# Fitting a nanobody to a helical face of HapK

The site on HapK, a bacterial REDY-like protein, posed a familiar chemical problem: exposed hydrophobic side chains lay interspersed with charged ones. A binder has to cover the greasy surface without stripping water from charges it cannot pair. Here a 124-residue nanobody was mutated in successive designs, each compared with the best so far, which I call the parent sequence. All structures and binding outcomes below were computed, not measured.

Target sequence: MRIVVLFNLKPGVDPEAYEAWARGTDIPGVNALASVHRFTVHKATGLFGTDAPSPYQYVEIIDLPAMDAFVADISNPEFQKVAAAFGEFADNPQFILTEDL

Starting nanobody: EVQLVESGGGLVQPGGSLRLSCAASGRTSSILMMGWYRQAPGKGRELVAGIEARGRSTGYADSVKGRFTISRDNAKNTLYLQMNSLRPEDTAVYYCAFVEVRWSDGGFPITYYWGQGTLVTVSS

The two are predicted to dock like this:
Amino acid sequence: MRIVVLFNLKPGVDPEAYEAWARGTDIPGVNALASVHRFTVHKATGLFGTDAPSPYQYVEIIDLPAMDAFVADISNPEFQKVAAAFGEFADNPQFILTEDL
Amino acid sequence: EVQLVESGGGLVQPGGSLRLSCAASGRTSSILMMGWYRQAPGKGRELVAGIEARGRSTGYADSVKGRFTISRDNAKNTLYLQMNSLRPEDTAVYYCAFVEVRWSDGGFPITYYWGQGTLVTVSS
Repeated sequence: MRIVVLFNLKPGVDPEAYEAWARGTDIPGVNALASVHRFTVHKATGLFGTDAPSPYQYVEIIDLPAMDAFVADISNPEFQKVAAAFGEFADNPQFILTEDL
Repeated sequence: EVQLVESGGGLVQPGGSLRLSCAASGRTSSILMMGWYRQAPGKGRELVAGIEARGRSTGYADSVKGRFTISRDNAKNTLYLQMNSLRPEDTAVYYCAFVEVRWSDGGFPITYYWGQGTLVTVSS
């Protein structure tokens, strides 16, 4: 299954600071979890078919085969530190649970 | 708040079977996972079997794979554990848990709602 995360940066947050942290800490840390098959972070570059900006600056995709294993991993204090750091950057992120059709 | 009531424990001989039930009441809208945990004397509580809240995936401890089956009845809001080919090392108090995971601006607070436990004894 996949968790899709939609968010904007908090006011005053430098996008380059977030992206450096994401590349150096978030992406490697989440991908190192045994319960995560693949974690990707995407910078929105616009909306298809219009010149309007995307309503969200960033999208994350967490591909995980088993929810029980993921819940065990996120209970780990090291993961909670990464999640807390994410909370310093992201403004009210939405964690959307999805399943394949 | 979620309230959980377990039943179905008891004394059984090695090789026997038991079916545990966990009836849930209260608000379950933010429950991400449900599971059966067990605690043997002098040991910590360990996950035995888990199921994603919508039933899309299941997971088992290696020690119970092929012998135990977790299932859910959404209409009755009830979680089951079918335990077959029971062994003396399966003797423990078995706990039902519903796990709430939410985003807070400081991380992912995790709340476990536990039942009272039901004793399973496997002995000749």

Numbering runs sequentially along each chain and follows no antibody convention. Mutations are always in the binder.

## 1. M33→Y

The starting nanobody had no reliable pose, so M33 in CDR1 had no assignable contacts. With M33→Y, the binder was predicted to bind more tightly, and this became the parent sequence. Y33 lay against target M67 and D68. Its broad ring probably offered this helix a firmer surface than flexible methionine did.

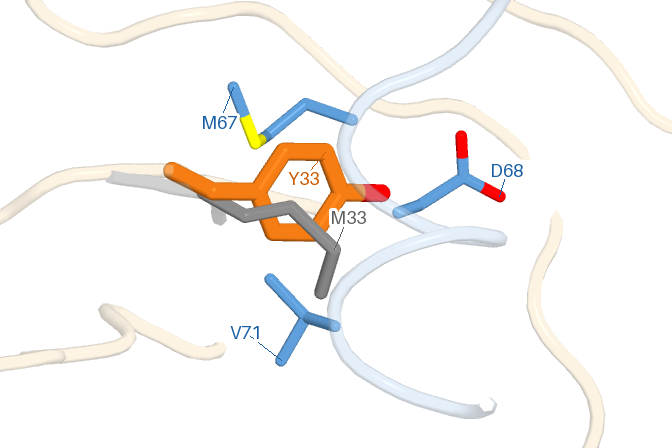
M33→Y near target M67, D68 and V71, with the old side chain gray, the new one orange and target residues blue. These views use one predicted model apiece and draw its polar contacts as dashes; the text follows the consensus of the predictions, so the two can differ.

## 2. D105→W, I110→E

In CDR3, D105 grazed target K10, A84 and G87, while I110 rested on target V71, I74 and S75. Predicted binding showed a large loss relative to the parent sequence. No credible pose remained. A carboxylate would suit that largely nonpolar patch poorly, though the bulky tryptophan could also have been responsible.

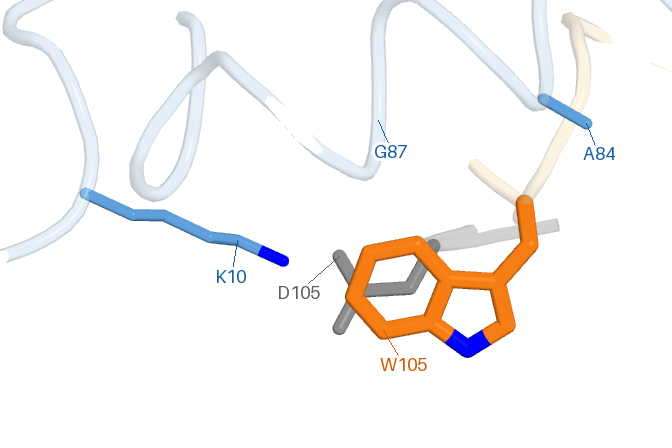
D105→W, laid onto the parent's pose, near target K10, A84 and G87.

## 3. V99→L, V101→A

Both CDR3 valines met target V71, binder V99 lightly and V101 more fully. The pair of mutations rendered the binder far less potent in the prediction. The complex could no longer be placed with confidence. Both replacements were hydrophobic, so size and shape probably mattered here.

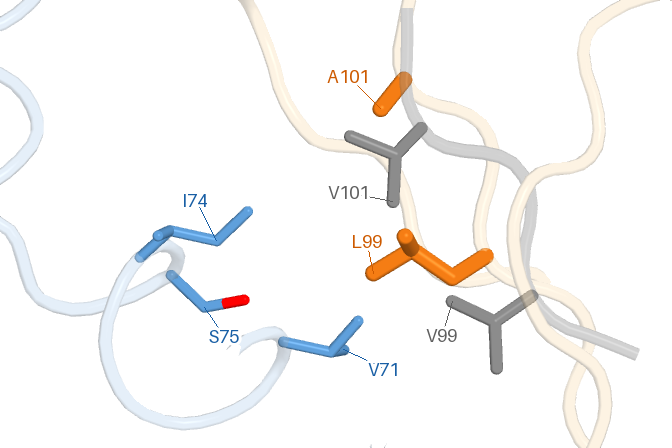
V99→L and V101→A near target V71, I74 and S75.

## 4. E100→D, I110→V

E100 in CDR3 had no persistent partner, and I110 sat on target V71, I74 and S75. The computed verdict was stabilizing for binding, and both mutations were kept. D100 also lacked a partner, while V110 retained target I74 and S75. The contacts did not explain the gain.

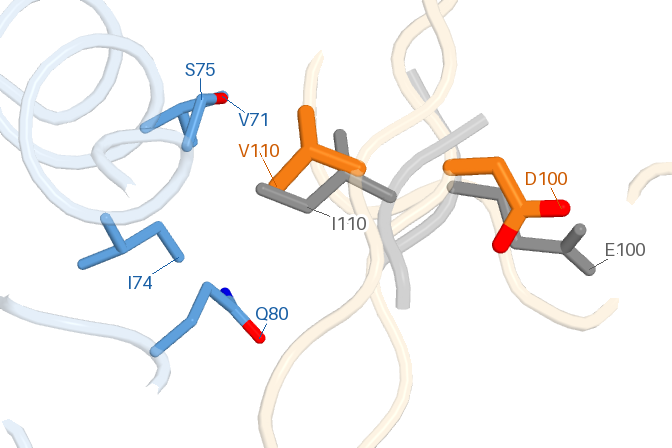
I110→V and E100→D near target V71, I74, S75 and Q80.

## 5. R56→G, G106→P, Y112→F

R56 in CDR2 made a backbone hydrogen bond to target E99. In CDR3, G106 skimmed target Q80 and A84, and Y112 skimmed target V71 and A72. In the presence of these mutations, predicted binding was greatly diminished. No dependable pose was found. Adding a glycine to one loop and a proline to another may have reshaped both, but no single cause was isolated.

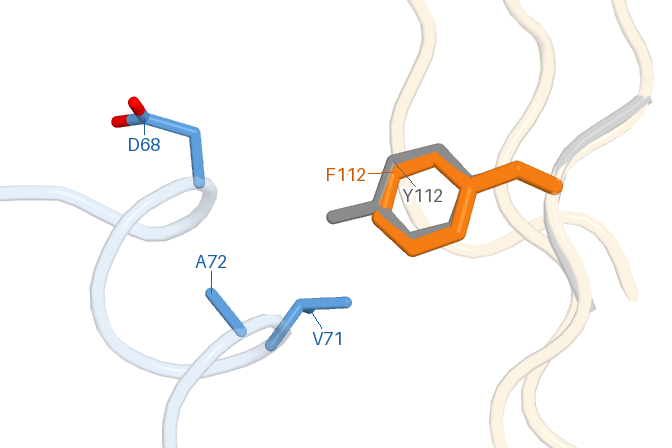
Y112→F, laid onto the parent's pose, near target D68, V71 and A72.

## 6. G55→P

G55 in CDR2 only brushed target E99. Taken on its own, G55→P strongly disfavored binding in the model. The pose became uncertain. Glycine can adopt backbone angles forbidden to proline, and this loop probably needed that freedom.

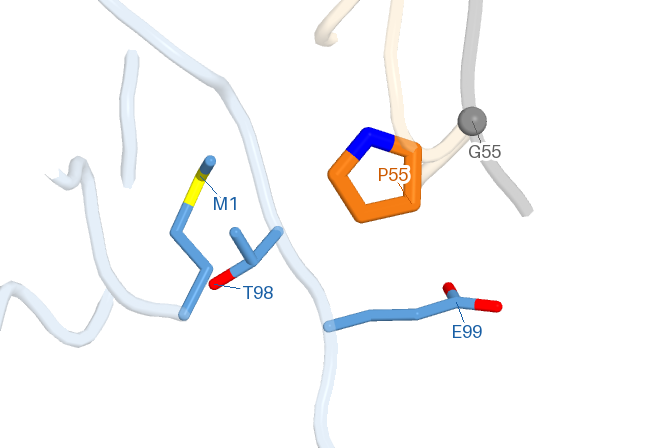
G55→P near target M1, T98 and E99.

## 7. Y33→M, V110→I

Y33 covered target M67 and D68, and V110 covered target I74 and S75. With both reverted, the binder was predicted to bind less tightly, so the parent sequence stood. I110 kept the same partners, but M33 reached only target D68. Binder R56 gained a salt bridge to target E99, evidently not enough to compensate. Losing target M67 fitted the preference for tyrosine in design 1.

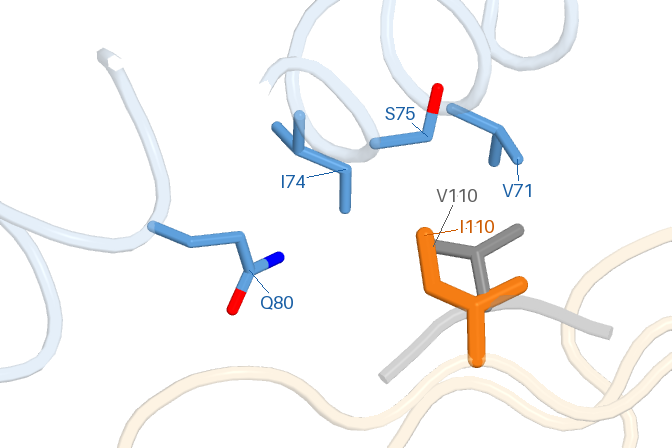
V110→I near target V71, I74, S75 and Q80.

## 8. V99→T, V101→L, D105→W

In this parent sequence, binder V99 leaned on target V71, V101 leaned on target V71 and I74, and D105 had no stable contact. The predicted result was a large loss of binding. The model gave no trustworthy pose. As in design 3, both valines had changed, hinting at a close fit, although tryptophan at 105 was also shared with design 2.

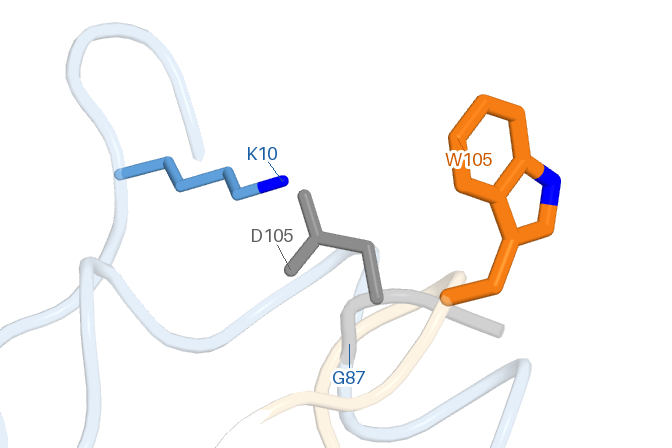
D105→W near target K10 and G87.

## 9. F108→Y

F108 in CDR3 nestled against target F79 and F95 and made a backbone hydrogen bond to target Q80. F108→Y rendered the modelled binder far less potent. One added hydroxyl was enough to abolish a reliable pose. It likely found neither room nor a hydrogen-bonding partner among those aromatic rings.

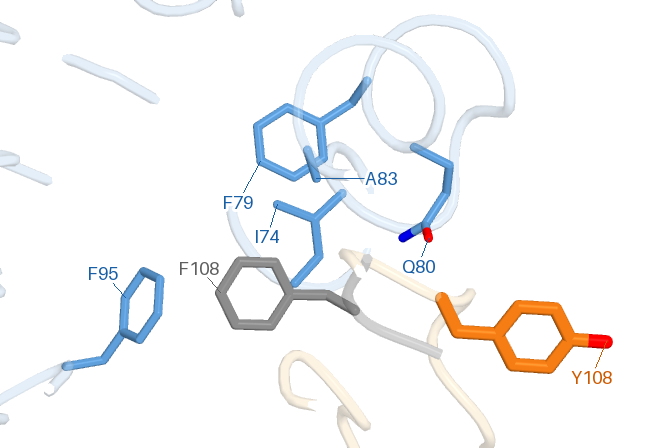
F108→Y, laid onto the parent's pose, near target I74, F79, Q80, A83 and F95.

## 10. L32→R, D105→H, F108→V

L32 in CDR1 lay on target M67 and L97, D105 had no lasting partner, and F108 held target F79, Q80 and F95. The computed verdict was strongly destabilizing for binding. No convincing pose emerged. Arginine brought charge to a greasy patch and valine was much smaller than the ring it replaced, so either could have sufficed.

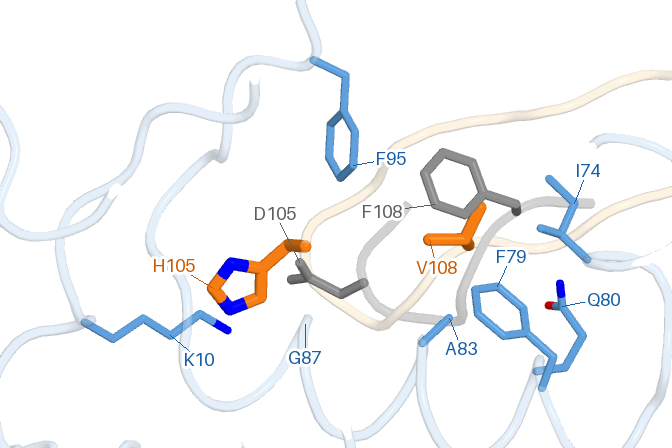
F108→V and D105→H near target K10, I74, F79, Q80, A83, G87 and F95.

## 11. E52→M, S57→G

In CDR2, E52 sat close to the like charge of target E99, which S57 just touched. In the presence of these mutations, predicted binding was enhanced, and both were carried forward. M52 settled on target M1 and M67, G57 still grazed target E99, and binder V110 picked up target V71. Trading repulsion for hydrophobic contact was a plausible explanation, though the glycine's share was unknown.

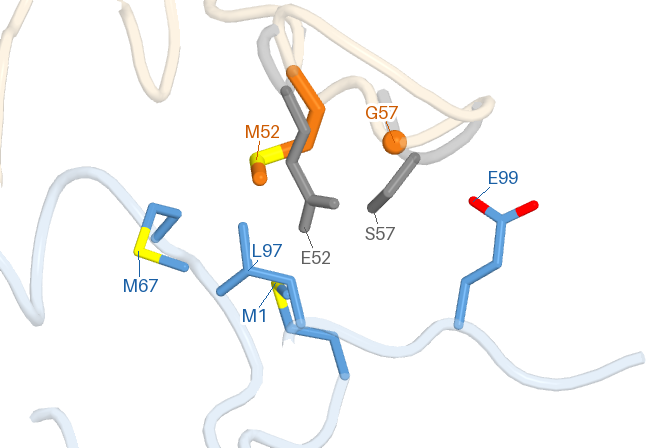
E52→M and S57→G near target M1, M67, L97 and E99.

## 12. S30→N, R54→S, T58→D

Neither S30 in CDR1 nor R54 and T58 in CDR2 touched the target consistently. Taken together, the mutations favored binding in the prediction and entered the parent sequence.

N30 and S54 made no steady contact, but D58 lay against target A66 and M67 and hydrogen-bonded to the backbone of target M67 and D68. Binder framework residue Y37 gained a hydrogen bond to target D68, while R56 lost its backbone bond to target E99. Aspartate is well suited to the free amide groups at the start of a helix, which may explain the gain, although it was not tested alone.

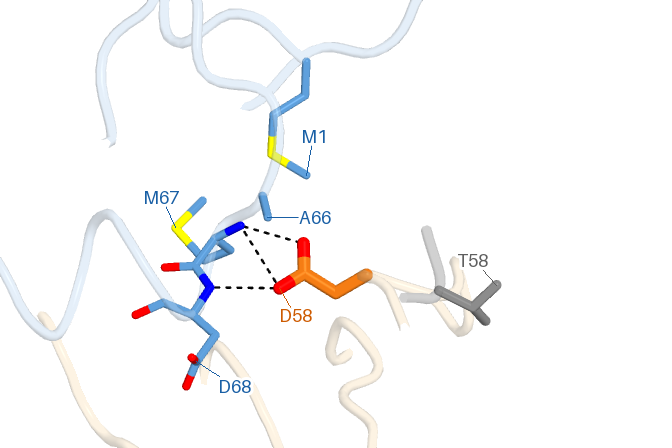
T58→D near target M1, A66, M67 and D68.

## 13. L32→D, R102→T, S104→D

L32 contacted target M67 and L97, whereas R102 and S104 in CDR3 had no regular partners. With these mutations, the binder was expected to bind less tightly, and they were dropped. D32 kept target L97 but lost M67, and the other new residues stayed unengaged. Together with design 10, this suggested that position 32 preferred a hydrophobe to either charge.

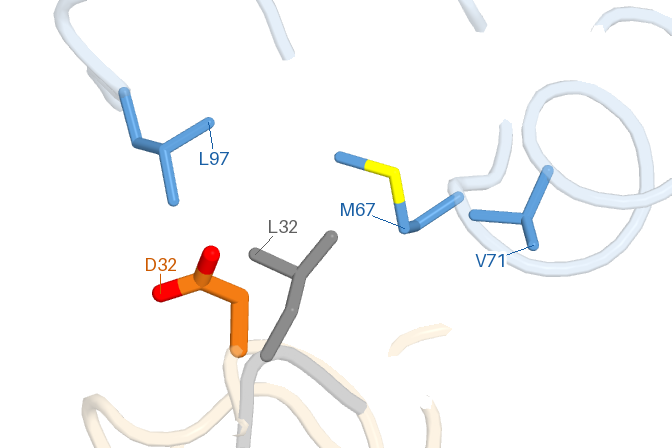
L32→D near target M67, V71 and L97.

## 14. P109→D

P109 in CDR3 made only glancing contact with target Q80. Predicted binding showed a gain, making this the new parent sequence. D109 itself had no steady partner. Elsewhere, binder F108 added target A83 and S54 hydrogen-bonded to target E99, while R56 lost a salt bridge to that glutamate. The benefit was probably indirect, perhaps because removing proline let neighboring F108 seat better.

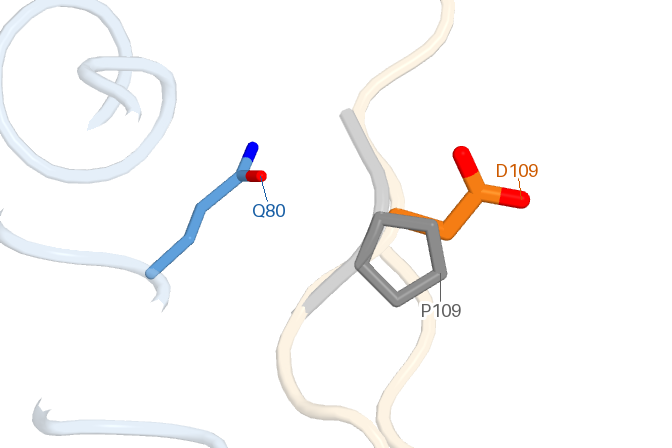
P109→D near target Q80.

## 15. D58→T, D105→P

D58 lay on target A66 and M67 and bonded to the backbone of target M67 and D68, while D105 now formed a salt bridge with target K10. The mutations rendered the binder less potent in the model and were not kept.

T58 disengaged, and P105 merely brushed target K10, A83, A84 and G87. Binder Y37, S54 and Y112 lost their contacts with target D68, E99 and V71, respectively, although R56 regained its salt bridge. Removing either aspartate's polar anchoring could have caused the decline.

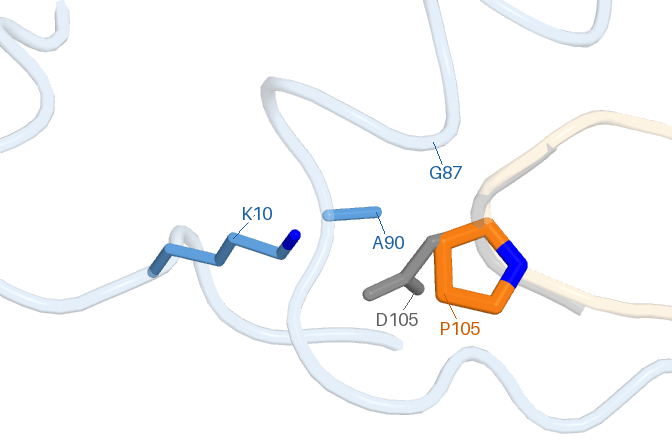
D105→P near target K10, G87 and A90.

## 16. R56→H, V101→L, D105→V

R56 rested against target E99, V101 rested on target V71, and D105 paired with target K10. The computed verdict was strongly destabilizing for binding.

H56 touched and hydrogen-bonded to target E99, but L101 only skimmed target V71 and I74, and V105 only skimmed target K10. Binder L32, S54 and V110 lost target L97, E99 and I74, respectively. Such scattered losses suggested a shifted interface, possibly from a poorly fitting leucine or the missing salt bridge.

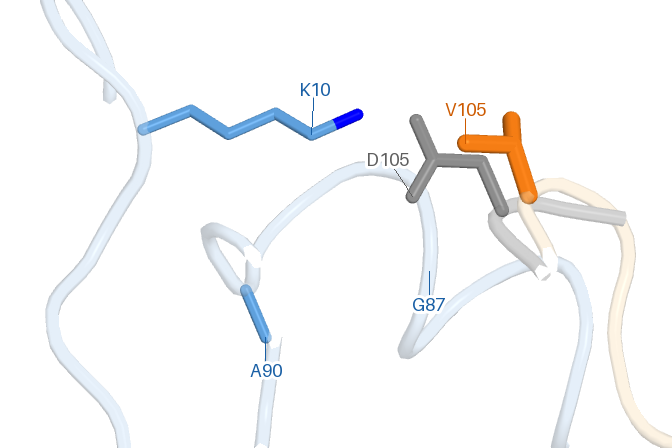
D105→V near target K10, G87 and A90.

## 17. D58→V, Y112→R

D58 gripped target A66, M67 and D68, and Y112 lay on target V71. In the presence of these mutations, predicted binding was diminished, leaving the parent sequence unchanged. R112 formed a salt bridge with target D68 and R56 formed one with target E99, but V58 made no stable contact and F108 lost target A83. The new ion pairs apparently could not replace the lost backbone bonds and hydrophobic contact.

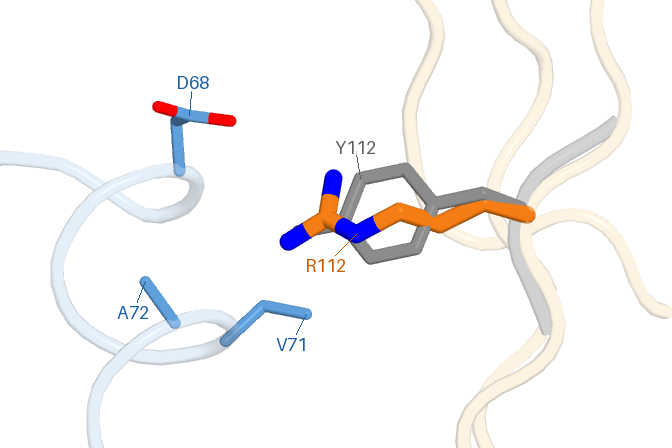
Y112→R near target D68, V71 and A72.

## The best design and what HapK wanted

Design 14 was the best overall, with a confidently modelled interface and far better predicted binding than the start. It carried S30→N, M33→Y, E52→M, R54→S, S57→G, T58→D, E100→D, P109→D and I110→V.

Final nanobody: EVQLVESGGGLVQPGGSLRLSCAASGRTSNILYMGWYRQAPGKGRELVAGIMASGRGDGYADSVKGRFTISRDNAKNTLYLQMNSLRPEDTAVYYCAFVDVRWSDGGFDVTYYWGQGTLVTVSS

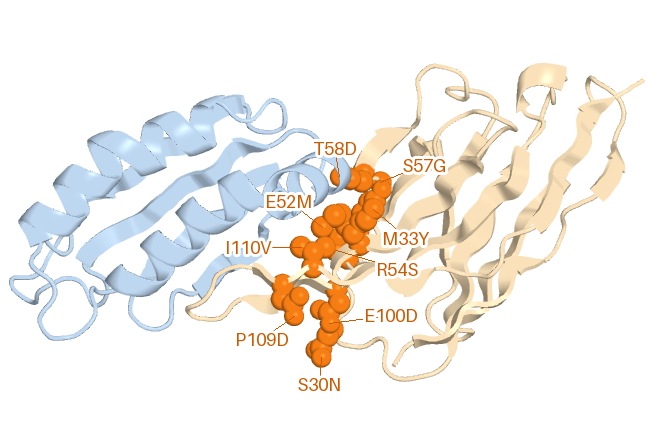
The final complex, with the target pale blue, the binder pale orange and side chains that differ from the start as orange spheres.

The predictions favored hydrophobic cover around target M67, supplied by binder L32, Y33 and M52, and around target V71 and I74, supplied by binder V101, V110 and Y112. Binder F108 and W103 lay on the patch around target A83 and F95. Position 108 preferred phenylalanine to tyrosine, while W103 was never varied.

The favored designs also had well-placed polar groups: binder D58 at the backbone of target M67 and D68, Y37 at target D68, S54 at target E99, and D105 at target K10. Most of that evidence came from combined mutations or modelled contacts alone.

The predictions argued most directly against proline at binder 55 and a ring hydroxyl at 108, and they preferred aspartate to proline at 109. More tentatively, they disfavored charge at 32 or 110, glutamate at 52 beside target E99, resizing the valines at 99 and 101, and giving up the aspartates at 58 and 105, even in designs that gained salt bridges elsewhere.